# Mutating a minibinder against the transglycosylase RlpA

Target, endolytic peptidoglycan transglycosylase RlpA from Candidatus Methylospira mobilis: MLRYKWASKFLFALGLFLSCLGVHGEELSIVERNTVEKRKHKQMGVASFYHERFHGRRTANGERYNKDALTACHAHLPFGTLIRITNLRNFKSTEVRINDHNRLGGGRILDISTRAARELDMMRSGVARVELEVLAWGNAD

Starting binder, 63 residues in three helices: MRFSYEDYAILFDAFMDKILEIGRDPEAFEEYLENFLEYMRRNGYDPERARAMLRRVWEEFRR

Structure prediction before any mutation:
Amino acid sequence: MLRYKWASKFLFALGLFLSCLGVHGEELSIVERNTVEKRKHKQMGVASFYHERFHGRRTANGERYNKDALTACHAHLPFGTLIRITNLRNFKSTEVRINDHNRLGGGRILDISTRAARELDMMRSGVARVELEVLAWGNAD
Amino acid sequence: MRFSYEDYAILFDAFMDKILEIGRDPEAFEEYLENFLEYMRRNGYDPERARAMLRRVWEEFRR
Repeated sequence: MLRYKWASKFLFALGLFLSCLGVHGEELSIVERNTVEKRKHKQMGVASFYHERFHGRRTANGERYNKDALTACHAHLPFGTLIRITNLRNFKSTEVRINDHNRLGGGRILDISTRAARELDMMRSGVARVELEVLAWGNAD
Repeated sequence: MRFSYEDYAILFDAFMDKILEIGRDPEAFEEYLENFLEYMRRNGYDPERARAMLRRVWEEFRR
């Protein structure tokens, strides 16, 4: 039975994965760029969720954090912004409203409510690799 | 917007973690693959070109 070393299998898989995603061709044709929805803002990174002890504490927008509401913290998105979060490991998604701001280090882009983490099936891991997509911008005035 | 280098790394890590969990279950893999390819399609990538290659990755790791 022929088995590659772990590192060899990893590099093989990475090579195939990058090939099917077209890494050496970063930009689509001009035509395809013109058909892509230009209003959408997307970001990938790590999400974690608030510890339960924060329930009832005030968030940056003056609300109280409610572990059972669908809300999140982001460093820069305006309060009230509605985003879709997709867990990239299982492609479950949920929609949350930004009601908190904080600087998040270490590749983290979101802290989400406990309910949002449950919807994304990330309670056991505590973190997940996610994509966020802005669905509606919050009040900028 | 197109994936950055860091985006590709995040997506690859997520894919690999998932297929190692799936193991030898072809029905679970096909369900995951369809979700993954739909995500790629929404981001402007051709899913049919990717399908056979991603299956091959799973077959190498599905022990």

The site on the target combines a largely hydrophobic helix, including Phe10, Ala13, Phe17 and Leu21, with strands and loops bearing Met44, Leu88, Arg89, Phe91, Arg129 and Glu131. Every structure here, and every gain, loss or retention of binding, is computed rather than measured.

Each mutant is made from the current lead, initially the starting binder, and compared with it. Residues belong to the binder unless identified as the target's.

## Val57Met and Phe61Val

Problem: How does the binder fare with Val57Met and Phe61Val in helix 3?

Solution: The mutant is predicted to bind more weakly and is set aside. Val57 lies against target Ala13 and Leu16, and Phe61 against target Trp6, Lys9 and Ala13. The mutant cannot be placed reliably. Lengthening one side chain while shrinking the other may spoil the fit along the target helix.

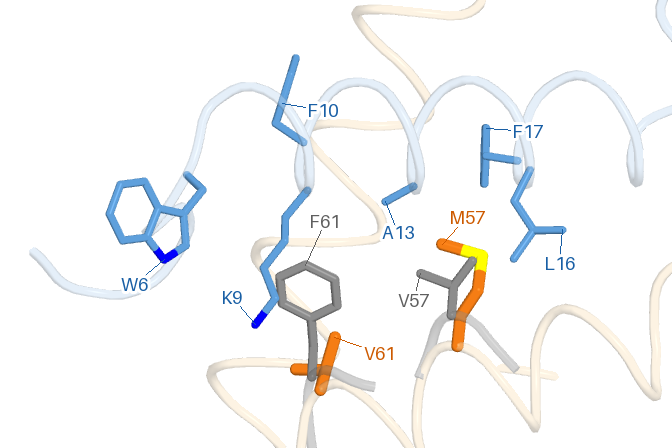
Val57Met and Phe61Val near target Trp6, Lys9, Ala13 and Leu16, with old side chains gray, new ones orange and target residues blue. Each close-up shows one of several predicted models, with close polar atoms joined by dashes; the text goes by what most predictions agree on, which may be fewer bonds.

## Tyr39Phe, Met40Phe and Arg63Met

Problem: What follows from Tyr39Phe and Met40Phe in helix 2, with terminal Arg63Met?

Solution: The set is predicted to be tolerated, without advantage, so the current lead stands. Phe39 loses tyrosine's hydrogen bond to target Glu131 but keeps its neighbours and adds target Met44. Phe40 leaves target Leu21 and only grazes target Cys20. Met63 removes a positive charge near target Lys9. Gains and losses may cancel.

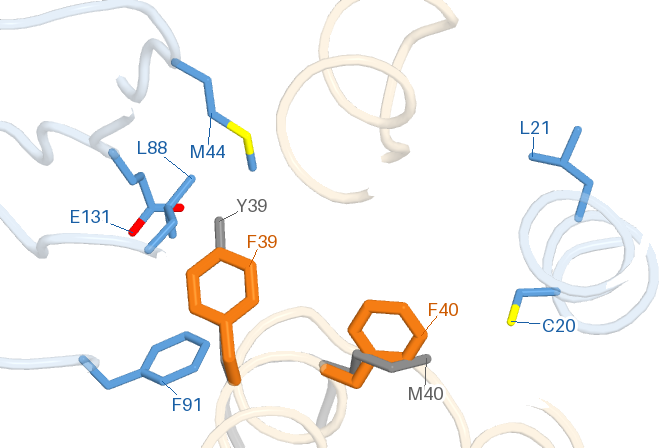
Tyr39Phe and Met40Phe with target Cys20, Leu21, Met44, Phe91 and Glu131.

## Arg42Gln and Arg63Lys

Problem: Do Arg42Gln in helix 2 and Arg63Lys at the terminus matter?

Solution: The calculation favors the pair, which enters the current lead. Position 42 makes no lasting target contact either way. Arg63 sits near the like-charged target Lys9, whereas Lys63 has no settled partner. Reduced repulsion is possible, but the contacts explain little.

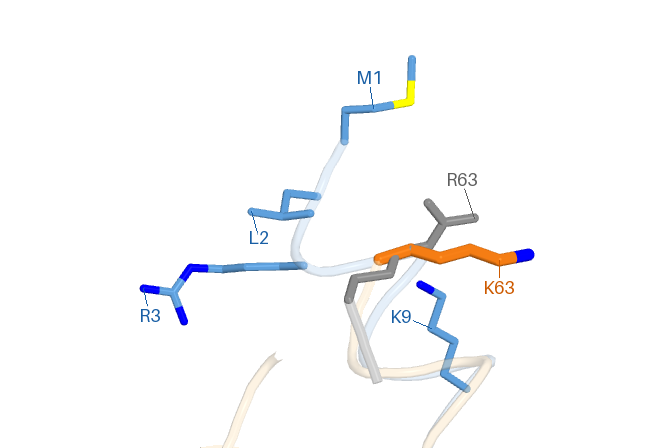
Arg63Lys with target Met1, Leu2, Arg3 and Lys9.

## Ile10Leu, Phe12Ser and Tyr32Gln

Problem: What happens with Ile10Leu and Phe12Ser in helix 1 and Tyr32Gln in helix 2?

Solution: Predicted binding is much weaker, and the mutant is dropped. Ile10 meets target Met44 and Arg129, Phe12 nestles among target Phe10, Ala13, Leu14 and Phe17, and Tyr32 rests against target Arg89 and Phe91. No dependable complex emerges. Replacing both rings with polar groups probably sacrifices hydrophobic burial.

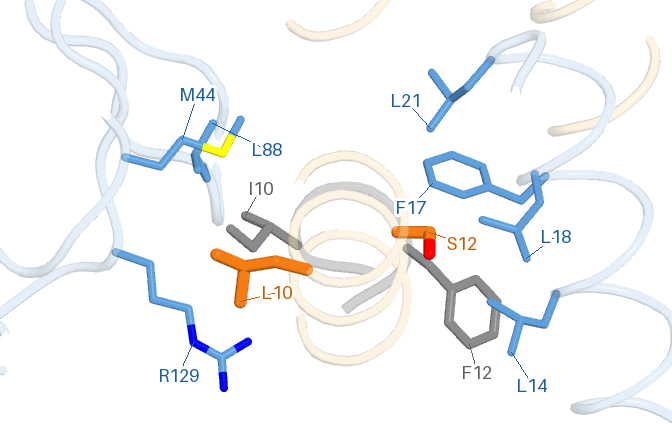
Phe12Ser and Ile10Leu with target Leu14, Phe17, Met44 and Arg129.

## Asp7Glu, Asp13Met and Asp17Glu

Problem: How do Asp7Glu, Asp13Met and Asp17Glu affect helix 1?

Solution: This mutant is predicted to bind more tightly and becomes the current lead. Glu7 keeps target Met44 and adds a salt bridge to target Arg39. Met13 stays against target Arg129. Asp17 only brushes target Arg89 and Arg129, while Glu17 forms salt bridges with both. Glutamate's extra reach plausibly helps, although the three mutations share the credit.

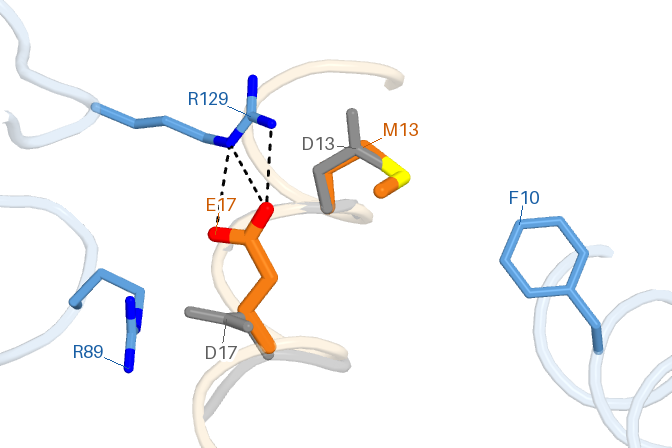
Asp17Glu and Asp13Met with target Phe10, Arg89 and Arg129.

## Tyr8Leu, Leu11Gly and Met13Ser

Problem: What is the effect of Tyr8Leu, Leu11Gly and Met13Ser, all in helix 1?

Solution: They are computed to be highly unfavorable and are discarded. Tyr8 touches target Leu21, Leu11 sits among target Phe17, Met44 and Leu88, and Met13 leans on target Arg129. The mutant's placement is uncertain. All three side chains shrink, probably leaving gaps, and glycine also tends to destabilize helices.

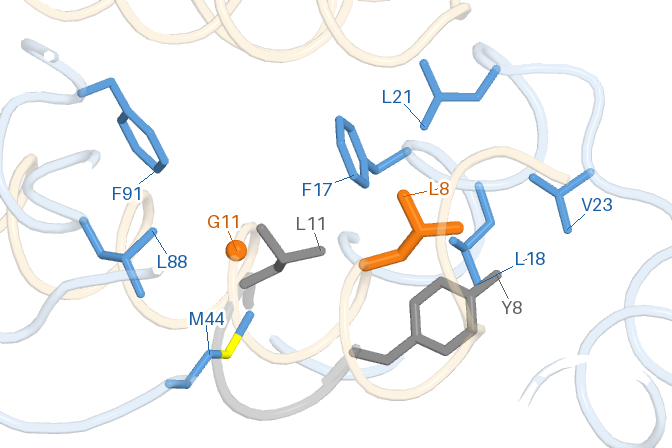
Tyr8Leu and Leu11Gly with target Phe17, Leu21, Met44 and Leu88.

## Tyr32Arg, Tyr39Asn and Phe61Gln

Problem: What comes of Tyr32Arg and Tyr39Asn in helix 2, with Phe61Gln in helix 3?

Solution: The calculation strongly disfavors them, leaving the current lead in place. The binder docks differently. Arg32 retains target Arg89 but loses target Phe91 and a hydrogen bond to the target Leu88 backbone. Asn39 hydrogen-bonds to the target Phe91 backbone but gives up target Leu88 and Glu131. Gln61 disengages from the target helix. Polar side chains seem poor substitutes for these rings collectively.

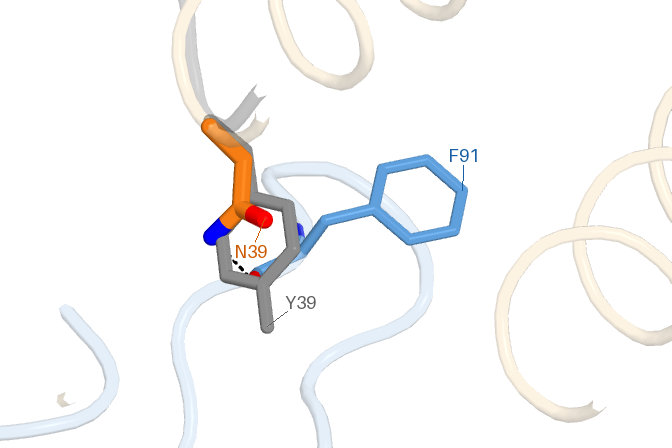
Tyr39Asn beside target Phe91, with the old binder laid onto the new pose.

## Ile10Met, Glu17Leu and Lys63Tyr

Problem: How are Ile10Met and Glu17Leu in helix 1 received alongside terminal Lys63Tyr?

Solution: The combination is predicted to be very damaging and is not kept. Ile10 contacts target Met44 and Arg129, Glu17 pairs with target Arg89 and Arg129, and Lys63 skims target Lys9. The new binding mode is unresolved. Leucine cannot form Glu17's salt bridges, which is one likely cost.

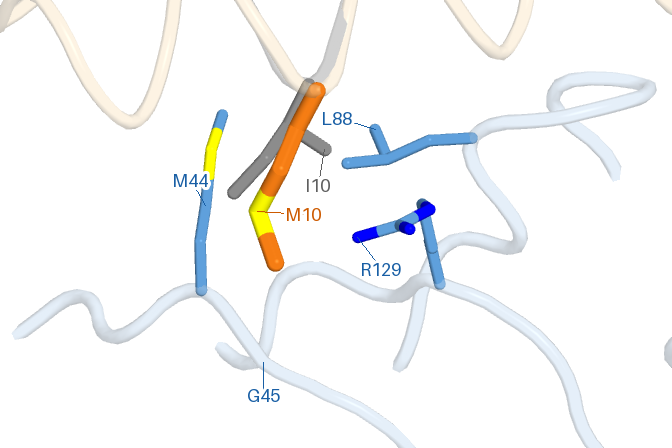
Ile10Met with target Met44, Gly45, Leu88 and Arg129.

## Phe3Trp, Met13Tyr and Tyr32Ser

Problem: What results from Phe3Trp in the opening loop, Met13Tyr in helix 1 and Tyr32Ser in helix 2?

Solution: Much weaker binding is predicted, so none carries forward. Phe3 lies against target Arg39 and Met44, Met13 against target Arg129, and Tyr32 against target Arg89 and Phe91. No trustworthy arrangement is found. The new rings may crowd their neighbours, while serine cannot cover tyrosine's surface.

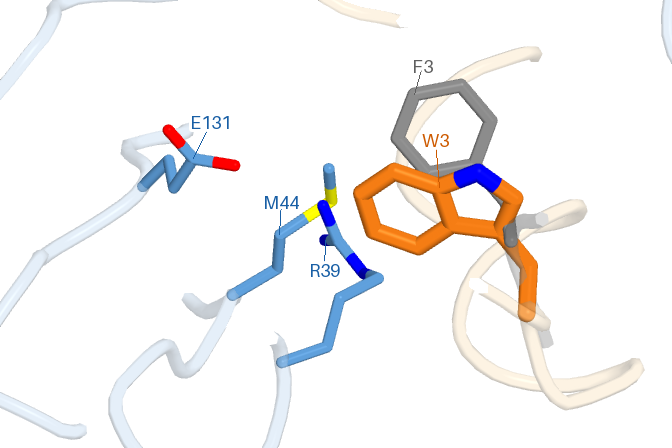
Phe3Trp near target Arg39, Met44 and Glu131, with the mutant laid onto the earlier design's pose.

## Ala50Ile and Met53Ala

Problem: What do Ala50Ile and Met53Ala do in helix 3?

Solution: The pair is predicted to be advantageous and joins the current lead. Ala50 touches target Cys20, and Ile50 also reaches target Leu21. Ala53 keeps target Cys20 while exchanging methionine's contact with target Ser19 for target Leu16. Shifting bulk by one helical turn appears to suit this hydrophobic stretch.

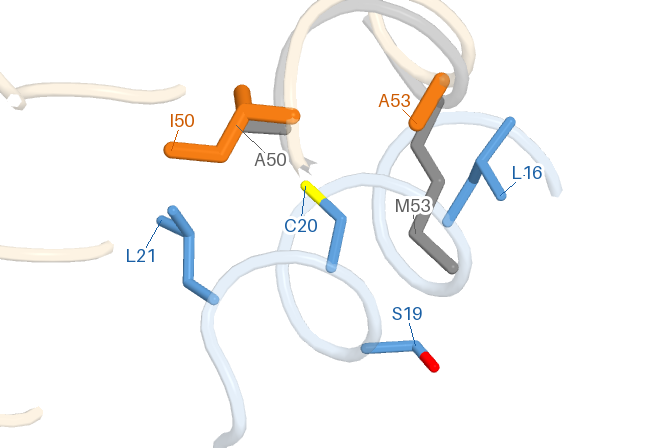
Met53Ala and Ala50Ile with target Leu16, Ser19, Cys20 and Leu21.

## Glu7Lys and Tyr8Lys

Problem: How does helix 1 respond to Glu7Lys and Tyr8Lys?

Solution: The mutant is disfavored by the calculation and left behind. Lys7 still touches target Met44, and Lys8 keeps target Leu18 and Leu21 but loses target Val23. A charged chain probably suits that greasy patch less than a ring does, and Lys7 reverses a charge in a basic region of the target.

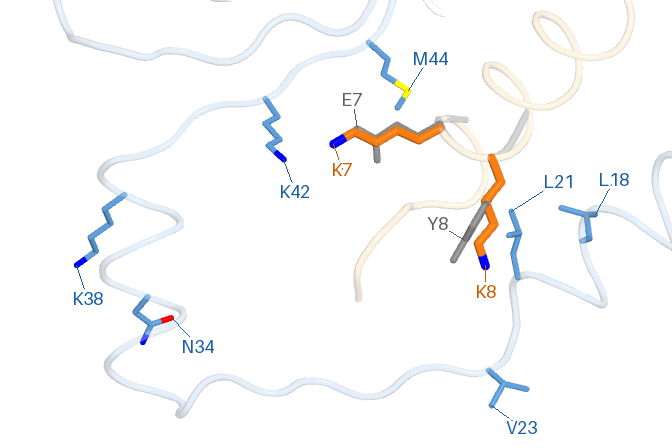
Tyr8Lys and Glu7Lys with target Leu18, Leu21, Val23, Lys42 and Met44.

## Met13Phe and Glu17Asp

Problem: What changes with Met13Phe and Glu17Asp, a turn apart in helix 1?

Solution: Binding is predicted to weaken, and the current lead stays. Phe13 keeps target Arg129 and adds target Phe10. Asp17 preserves the salt bridge to target Arg129 but no longer meets target Arg89. The shorter acid may be responsible, though the rigid ring could also fit less well.

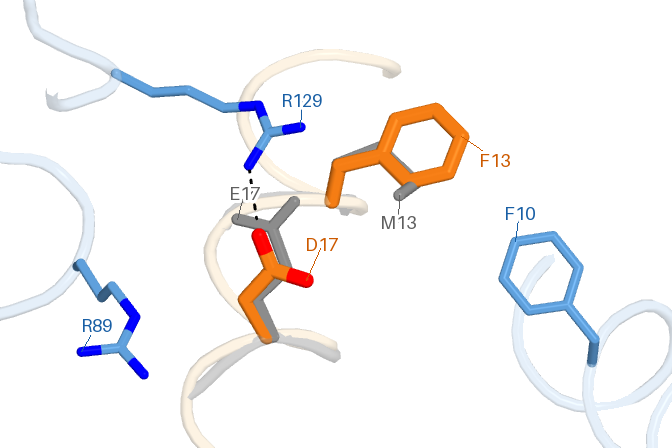
Glu17Asp and Met13Phe with target Phe10, Arg89 and Arg129.

## Tyr8His, Met16Tyr and Glu60Arg

Problem: Where do Tyr8His and Met16Tyr in helix 1, with Glu60Arg in helix 3, leave the binder?

Solution: The set is computed to be unfavorable and is not adopted. His8 loses target Leu18, while Tyr16 adds target Phe10 to Ala13. Arg60 meets target Phe12 but forfeits Glu60's contact and backbone hydrogen bond with target Lys9, perhaps through repulsion. Leu20 and Phe61 also lose target Trp6.

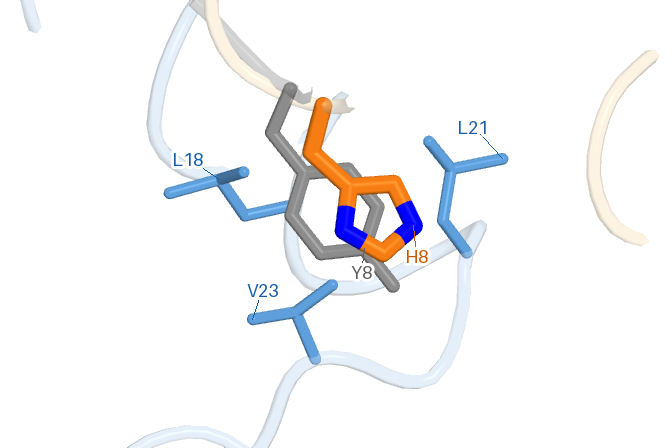
Tyr8His with target Leu18, Leu21 and Val23.

## Arg2Asp, Phe12Tyr and Glu21Asp

Problem: What follows from Arg2Asp in the opening loop, plus Phe12Tyr and Glu21Asp in helix 1?

Solution: This mutant is predicted to bind more weakly and is passed over. Asp2 trades a hydrogen bond to the target Leu21 backbone for contact with target His24. Asp21 still pairs with target Arg89. Tyr12 keeps phenylalanine's neighbours and hydrogen-bonds to the backbone of target Phe10 and Leu14. Accommodating that hydroxyl may disturb the fit, since Ala53 and Arg56 lose contacts with the same target helix.

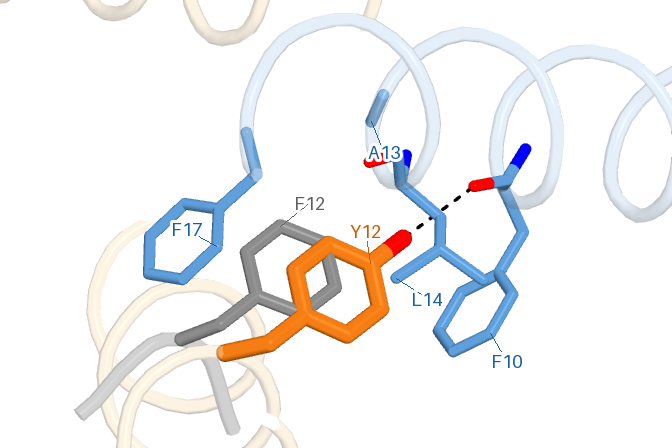
Phe12Tyr with target Phe10, Ala13, Leu14 and Phe17.

## Glu27Arg, Glu31Arg and Lys63Arg

Problem: Do Glu27Arg and Glu31Arg in helix 2, with terminal Lys63Arg, make a difference?

Solution: Tighter binding is predicted, and this becomes the current lead. None of these positions holds a persistent target contact before or after. Elsewhere, Met1 gains a backbone hydrogen bond to target Thr35, and Tyr45 bonds to the target Leu21 backbone. Any effect seems indirect, and the contacts do not reveal its cause.

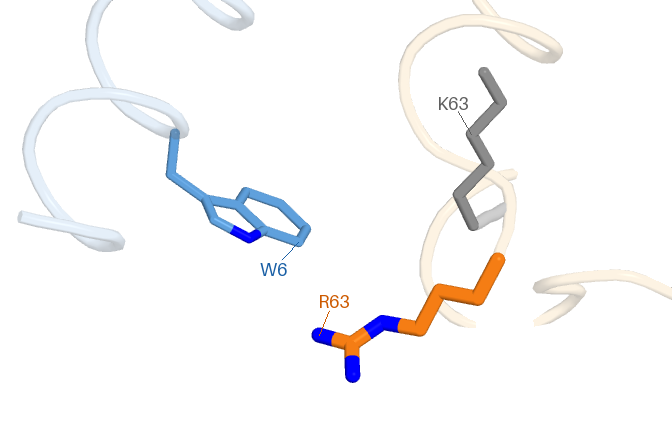
Lys63Arg with target Trp6.

## Arg2Leu and Asn35Tyr

Problem: How does the binder take Arg2Leu in the opening loop and Asn35Tyr in helix 2?

Solution: The calculation disfavors the pair, and neither is retained. Arg2 now forms a salt bridge with target Glu32, which Leu2 merely grazes. Tyr35 touches target Phe91 just as asparagine does, gaining no new partner. The lost charge pair is a plausible cause.

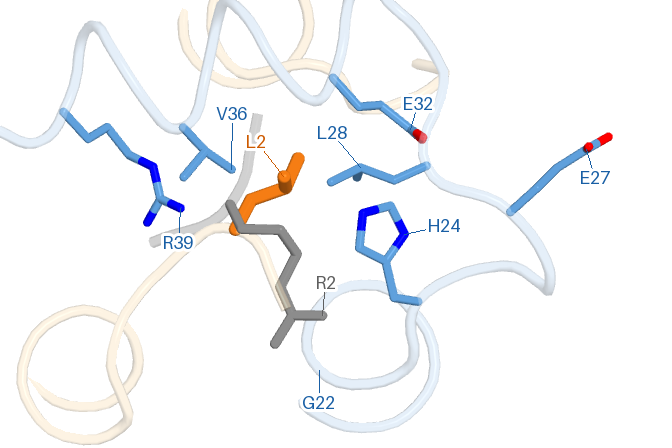
Arg2Leu with target Glu32, Val36 and Arg39.

## Leu11Trp, Glu17Asp and Leu20Thr

Problem: What is the result of Leu11Trp, Glu17Asp and Leu20Thr along helix 1?

Solution: They are predicted to be severely damaging, so the current lead remains. Leu11 fits against target Met44 and Leu88, Glu17 meets target Arg89 and Arg129, and Leu20 touches target Trp6. The mutant finds no reliable position. Tryptophan may overfill its space, while the other replacements shorten the binder's reach.

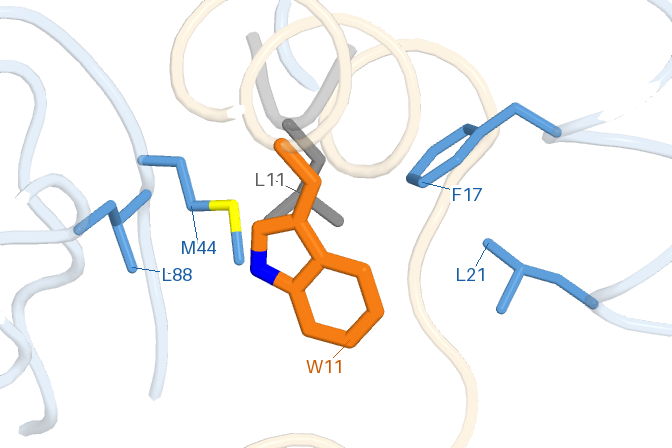
Leu11Trp with target Phe17, Leu21, Met44 and Leu88.

## Glu7Gln and Glu60Phe

Problem: What happens with Glu7Gln in helix 1 and Glu60Phe in helix 3?

Solution: The mutant is predicted to bind far more weakly and is rejected. Gln7 keeps target Met44. Phe60 keeps target Lys9 and Phe12 but loses the backbone hydrogen bond to that lysine. Met1 and Met16 also lose target contacts. Removing acids near basic target residues may matter, but these modest changes hardly explain so large a drop.

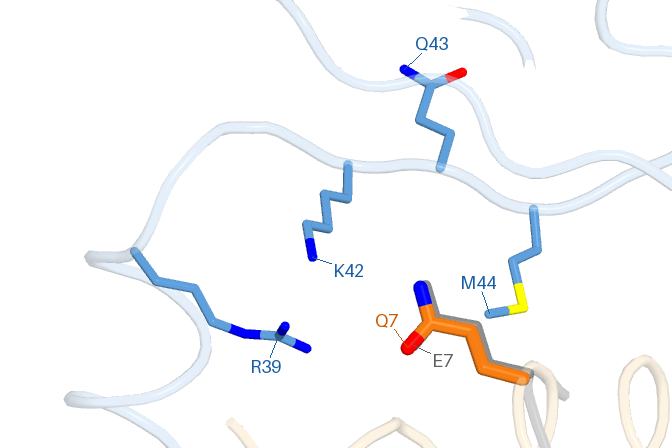
Glu7Gln with target Arg39, Lys42, Gln43 and Met44.

## What this target wants from a binder

The best design overall carries Asp7Glu, Asp13Met, Asp17Glu, Glu27Arg, Glu31Arg, Arg42Gln, Ala50Ile and Met53Ala, with position 63 back to arginine. It is predicted to bind far more tightly than the starting binder, through a confidently modelled interface.

Final sequence: MRFSYEEYAILFMAFMEKILEIGRDPRAFERYLENFLEYMRQNGYDPERIRAALRRVWEEFRR

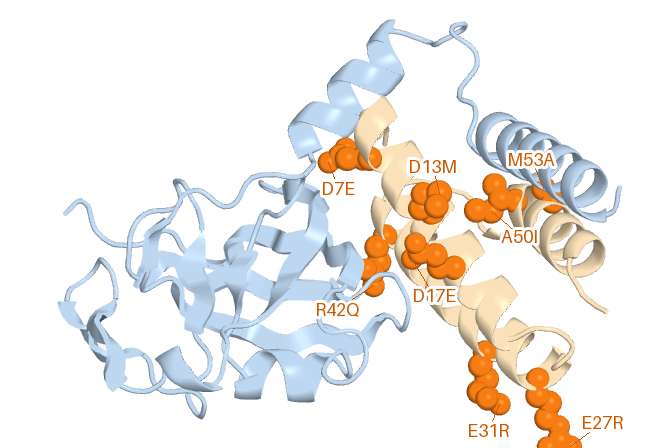
The final complex, with the target pale blue, the binder pale orange and side chains that differ from the start as orange spheres.

Since mutations came in groups, preferences at single positions are inferences. The predictions favor hydrophobic side chains around the target helix: aromatic Tyr8, Phe12 and Phe61, compact Val57, and bulky Ile50 beside small Ala53. Against target Met44, Leu88 and Phe91, they favor medium aliphatic residues at 10 and 11 and rings at 32 and 39, where the Tyr39 hydroxyl appears dispensable.

Around that core, the calculation prefers flexible Met13 and long, acidic Glu17 by target Arg129 and Arg89, glutamates at 7 and 60 near basic target residues, and Arg2 by target Glu32. The predictions argue against making the aromatic anchors small or polar, greatly resizing Leu11, and shortening Glu17 or removing the charge of these glutamates.